Interviewer: How does a nanobody grip a surface that mixes exposed aromatic rings with acidic and polar side chains?

Designer: It has to cover the rings while giving the polar groups partners to replace the water they lose. That is the problem at this site on a MarR family transcriptional regulator from Denitratisoma. The structures here are modeled, so every binding effect drawn from them is a prediction.

Interviewer: The target sequence, possibly one domain of the protein, is: MLFANLKRIREFERKNLPFMTSLEDREILLTIGYAQEQGHPVCFKNLTLSMDNLKRFGLGSAATIRRRVMRLIARGALEKYPADHDGRIVYLVLSEKSQRLFARYSGVMTSLYWR

The starting nanobody is: QVQLQESGGGLVQAGGSLRLSCAASGSISINNTMGWYRQAPGKEREFVAGIYLNVITNYADSVKGRFTISRDNAKNTVYLQMNSLKPEDTAVYYCAVSRRQIPFSDFSRADRYDYWGQGTQVTVSS

Where do they meet?

Designer: Numbering runs sequentially along each chain, with no antibody scheme. The binder's CDR1 lies near target Q36 and G39. CDR2 stretches from target Q36 and P41 across Y81 and Y91 to H85, while CDR3 reaches target E79, Y81 and E96. All mutations are in the binder, and each variant is built on and compared with the best design so far.

Interviewer: What does N58Y/F107W do?

Designer: It ranks lower than the start. In CDR2, N58 hydrogen-bonds to target H85, whereas tyrosine only grazes target D84. In CDR3, tryptophan rests against target Y81 as F107 does. The lost hydrogen bond may be the cost, though the two mutations are not separated.

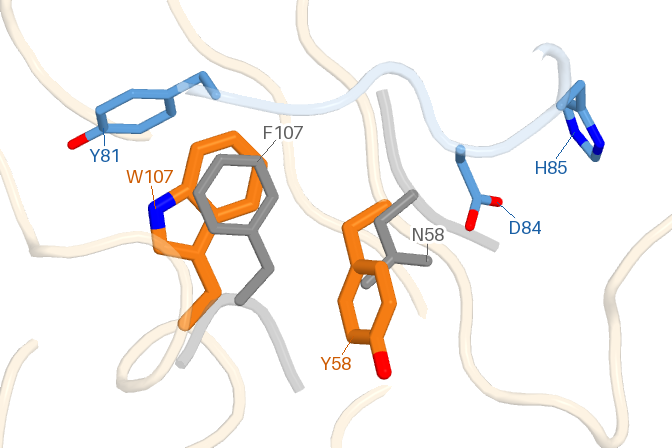
N58Y/F107W near target Y81, D84 and H85, with old side chains gray, new ones orange and target residues blue. Dashes in these pictures mark polar contacts in a single prediction; only those that persist from model to model count as bonds in the text.

Interviewer: And V55I/I56S, in CDR2?

Designer: That pair is computed to be unfavorable, and the model cannot place the binder reliably. V55 ordinarily touches target P41 and Y91, and I56 touches target Y81 and Y91. Serine probably leaves those rings poorly covered, although the larger isoleucine at 55 could also interfere.

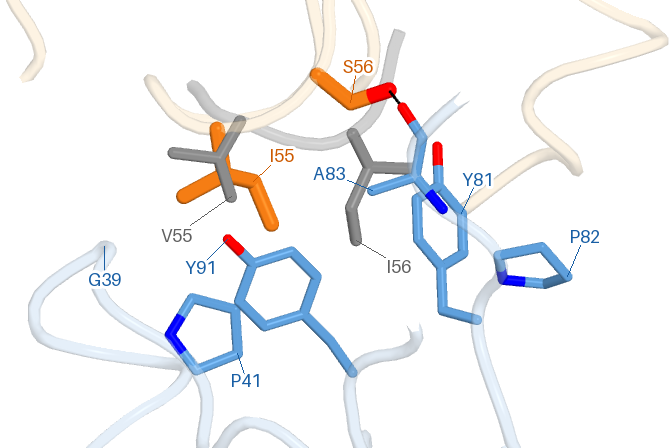
V55I/I56S with target P41, Y81 and Y91.

Interviewer: How does Y52E/R100L fare?

Designer: It scores far below the start, with no dependable docking. Y52 in CDR2 lies against target Y81 and hydrogen-bonds to target Q36. The binder's R100, in CDR3, forms a salt bridge with target E96. The variant trades a ring for a charge and removes that bridge's positive partner, and either could hurt.

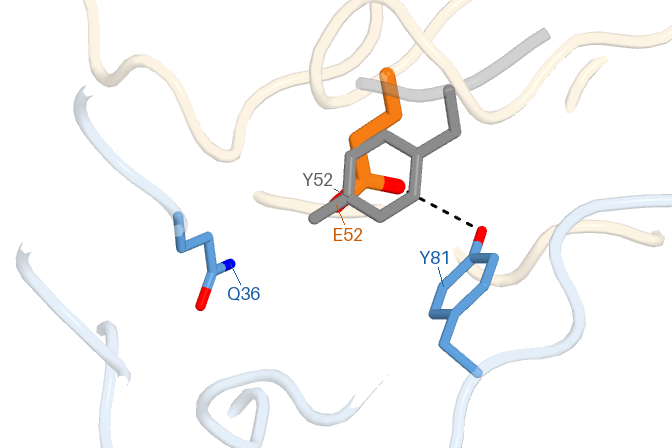
Y52E beside target Q36 and Y81.

Interviewer: What about N54L alone?

Designer: It ranks higher and becomes the best design so far. Asparagine at this CDR2 position only brushes target G39. Leucine settles against target G39 and H40, a hydrogen bond forms between its backbone and that of G39, and binder L53 also reaches G39. Glycine leaves the main chain accessible, and a snugger fit there seems to outweigh losing the contacts of binder N58, Y59 and K64 with target H85.

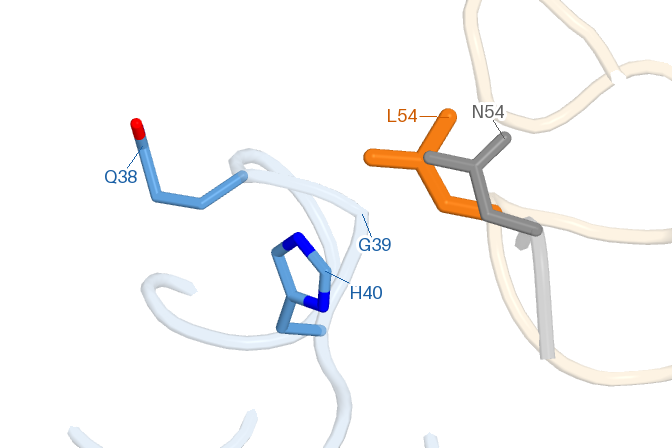
N54L beside target Q38, G39 and H40.

Interviewer: With L54 carried forward, what does F104Y change?

Designer: It ranks about level and is not kept. Either ring at this CDR3 position lies against target Y81 and P82, and the added hydroxyl finds no evident partner.

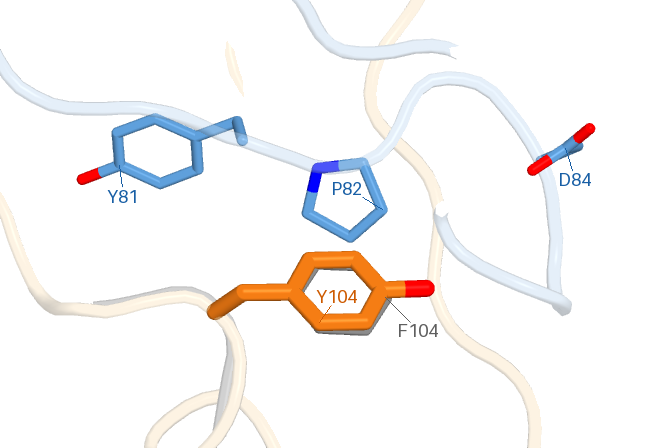
F104Y with target Y81, P82 and D84.

Interviewer: How about N58F/R100I?

Designer: By the model, it is less likely to bind. N58 now only skims target D84, and phenylalanine gains contact with target H85. Isoleucine at 100, however, loses the salt bridge to target E96 and makes no lasting contact. That loss plausibly dominates, even though it also removes a possible repulsion from the target's own R100.

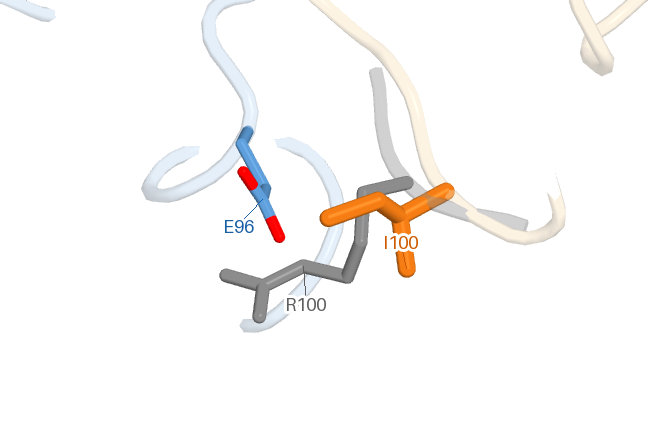
R100I near target E96.

Interviewer: And L54Y/Y59S?

Designer: The computed effect is roughly neutral, so L54 and Y59 stay. Tyrosine at 54 preserves leucine's backbone hydrogen bond and its contacts with target G39 and H40, suggesting room for different bulky side chains. Position 59 remains peripheral, exchanging a faint touch on target D84 for one on H85.

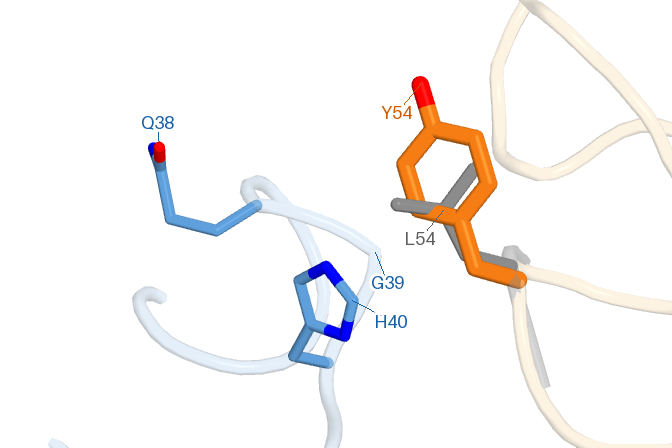
L54Y beside target Q38, G39 and H40.

Interviewer: What happens with I30N/I56H?

Designer: It ranks much lower, and the binder's placement becomes uncertain. I30 in CDR1 leans on target E37 and G39, while I56 covers target Y81 and Y91. Both become more polar. This echoes the variant containing I56S and suggests that 56 prefers a hydrophobic side chain, but neither variant isolates it.

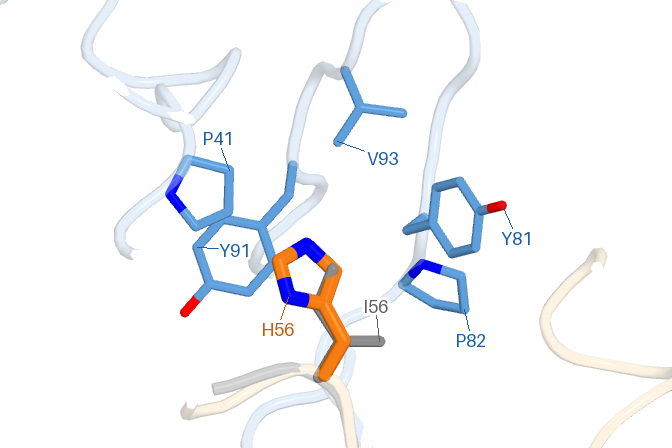
I56H laid onto the earlier design's pose, with target P41, Y81 and Y91.

Interviewer: Where does N31E/F104P land?

Designer: Far below the best design so far, without a trustworthy pose. N31 in CDR1 hydrogen-bonds to target Q36, and glutamate replaces its amide with a longer, charged group. Proline removes the ring lying against target Y81 and P82 and constrains the CDR3 backbone. Either could be disruptive.

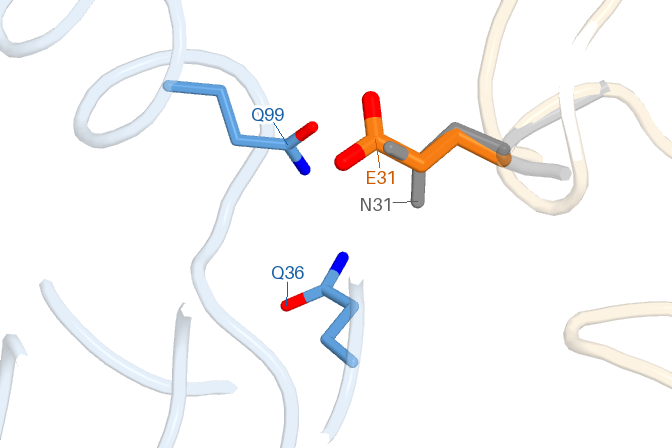
N31E laid onto the earlier design's pose, near target Q36 and Q99.

Interviewer: What of Y52L/F107V?

Designer: It is computed to be strongly unfavorable, and no binding arrangement is convincing. Both original rings touch target Y81, and Y52 also bonds to target Q36. The replacements are hydrophobic but smaller and not flat, so hydrophobicity alone appears insufficient at one or both positions.

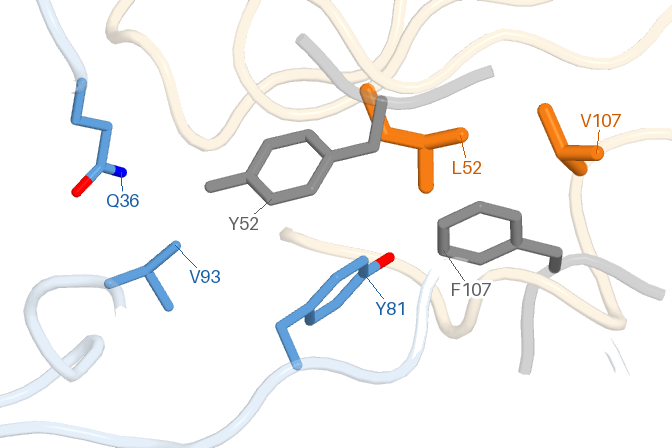
Y52L/F107V with target Q36, Y81 and V93.

Interviewer: And L54Q/T57Y?

Designer: That variant ranks lower. Glutamine keeps the contact and backbone bond with target G39 and hydrogen-bonds to target H40 in place of leucine's nonpolar contact. T57 just grazes target D84, and tyrosine there holds nothing consistently. Elsewhere a few contacts appear, but binder I30 leaves target E37 and G39, and binder Q101 loses its bond to target E79. A new hydrogen bond need not improve the whole interface.

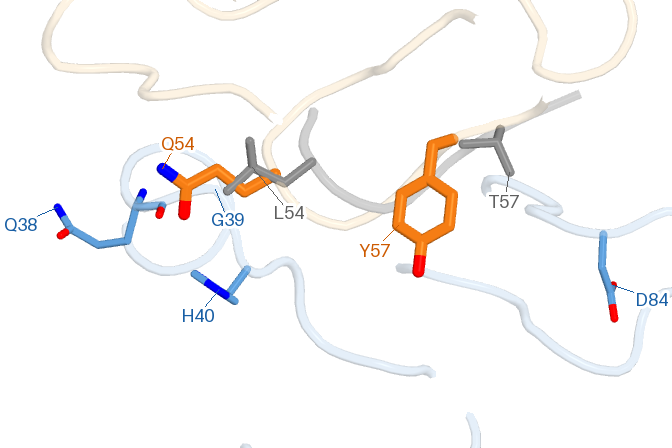
L54Q/T57Y with target G39, H40 and D84.

Interviewer: How does V55N/T57R compare?

Designer: It scores below the best design so far. Valine's contacts with target P41 and Y91 fade to glancing ones with asparagine, and arginine at 57 finds no stable partner despite the nearby target D84. Binder F104 gains contacts, while I30 and L53 slip off target G39. A polar amide may suit those rings poorly, though T57R could share the blame.

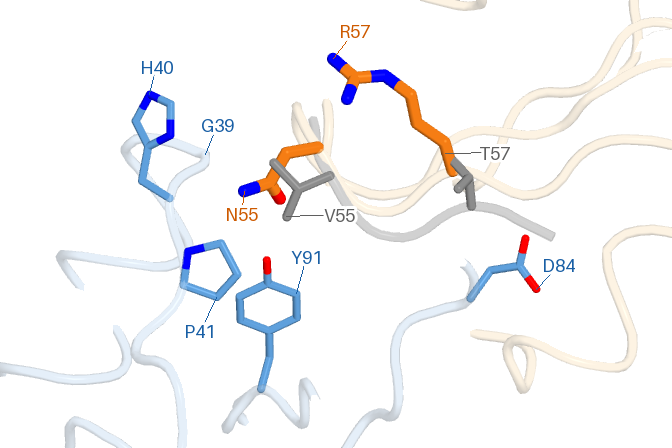
V55N/T57R with target P41, D84 and Y91.

Interviewer: What does Y52N do by itself?

Designer: The variant is far less likely to bind, by the model, which finds no reliable placement. Asparagine can hydrogen-bond, but it lacks tyrosine's reach toward target Q36 and its broad face against target Y81. Here the loss belongs to position 52 alone.

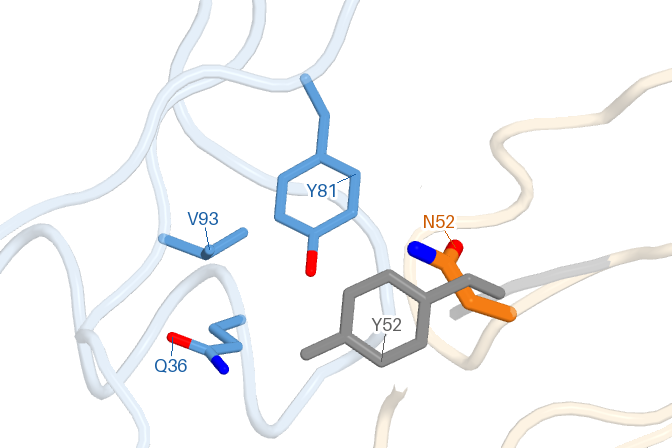
Y52N laid onto the earlier design's pose, with target Q36, Y81 and V93.

Interviewer: What about S29N/Q101R?

Designer: It scores above the N54L design and takes over as the best design so far. Neither residue at 29, in CDR1, engages the target consistently. Q101, in CDR3, hydrogen-bonds to target E79, Q99 and the L94 backbone. Arginine keeps the L94 bond, forms a salt bridge with E79, lies along target Y81 and E96, and adds a backbone hydrogen bond with E96. Its long, positively charged side chain suits this acidic patch and is the likelier cause, though it is not tested alone. Meanwhile, binder Y52 loses its bond to target Q36, and V55 shifts from target Y91 toward H40.

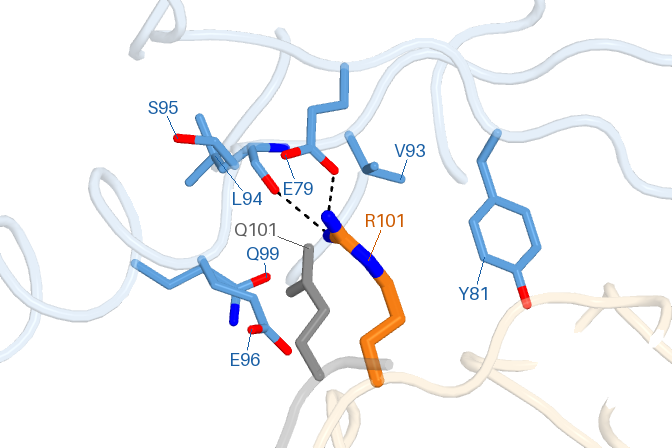
Q101R with target E79, Y81, L94, E96 and Q99.

Interviewer: With both retained, how does I30F/Y52S do?

Designer: It ranks far lower, and the model cannot settle on a complex. Serine removes the ring against target Y81, which fits the Y52N result. Phenylalanine might also crowd target E37 and G39, where I30 sits, but its effect cannot be read separately.

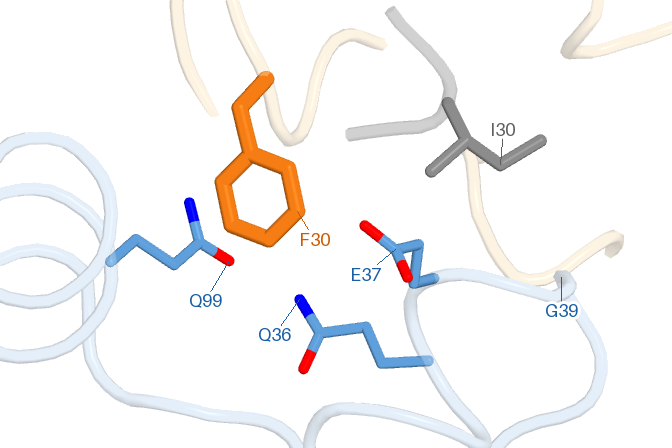
I30F laid onto the earlier design's pose, near target Q36, E37 and G39.

Interviewer: And Y52F/R99L?

Designer: This pair is computed to be favorable and is carried forward. Phenylalanine keeps the contact with target Y81, dropping only a hydroxyl that no longer bonds to target Q36. The binder's position 99, in CDR3, has no persistent target contact before or after. Binder R101 gains contacts with target E79 and V93 and a hydrogen bond to target Q99, while I30 loses target E37 and G39, and L54 loses target H40. The ring at 52 appears to matter more than its hydroxyl, but the contacts do not show which mutation brings the gain.

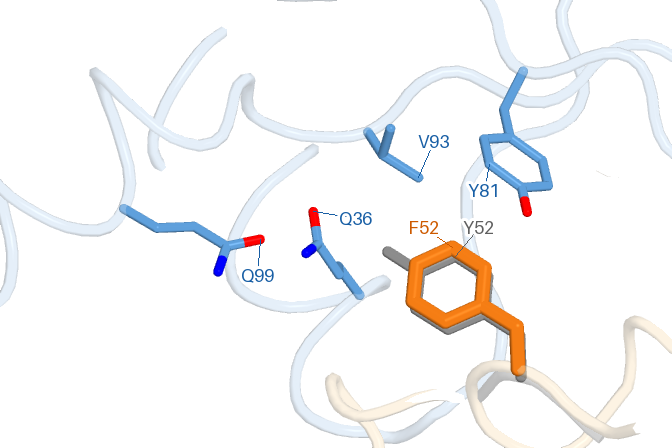
Y52F with target Q36, Y81, V93 and Q99.

Interviewer: What does F52I/F104E give?

Designer: It scores far below the best design so far, with no credible pose. Isoleucine removes the ring facing target Y81. F104 by now touches target A83, D84 and H85 and makes a backbone hydrogen bond with Y81, so glutamate there could be repelled by D84. Both mutations may contribute.

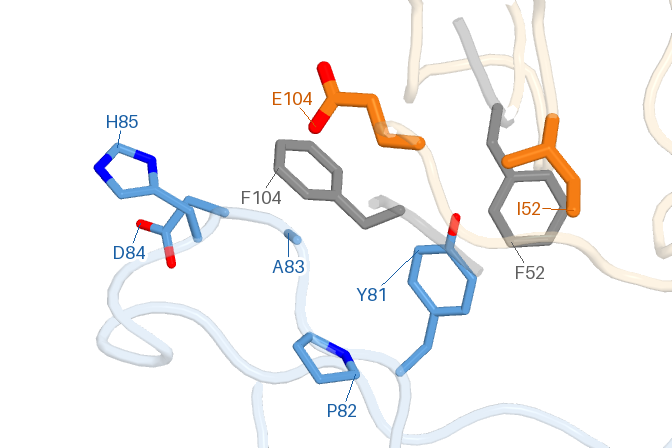
F52I/F104E with target Y81, A83, D84 and H85.

Interviewer: Which design comes out best overall?

Designer: The one carrying S29N/Y52F/N54L/R99L/Q101R. It ranks far higher than the start, although its predicted interface is only moderately confident.

Its sequence is: QVQLQESGGGLVQAGGSLRLSCAASGSININNTMGWYRQAPGKEREFVAGIFLLVITNYADSVKGRFTISRDNAKNTVYLQMNSLKPEDTAVYYCAVSLRRIPFSDFSRADRYDYWGQGTQVTVSS

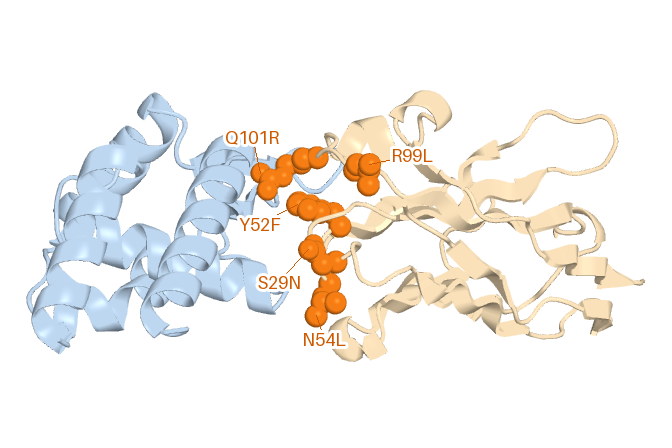
The whole final complex, with the target pale blue, the binder pale orange and side chains that differ from the start as orange spheres.

Interviewer: So what does this target want from a binder?

Designer: The predictions favor an aromatic ring at binder position 52 against target Y81, with hydrophobic V55 and I56 covering the neighboring target P41 and Y91. They favor a bulky residue such as leucine at 54, with its backbone bonded to target G39, and arginine at 101, paired with target E79 and anchored to the L94 backbone. Phenylalanine at 104 covers target A83 to H85, and tyrosine is tolerated there in an earlier design. The small amides of binder N31 and N58 supply hydrogen bonds to target Q36 and H85.

The clearest thing to avoid is losing the ring at 52, since every variant that does so ranks far lower. With less certainty, because the mutations come in pairs, the predictions also disfavor polar residues at 55 and 56, large ones at 57, hydrophobic replacements for the binder's R100, and proline or glutamate at 104.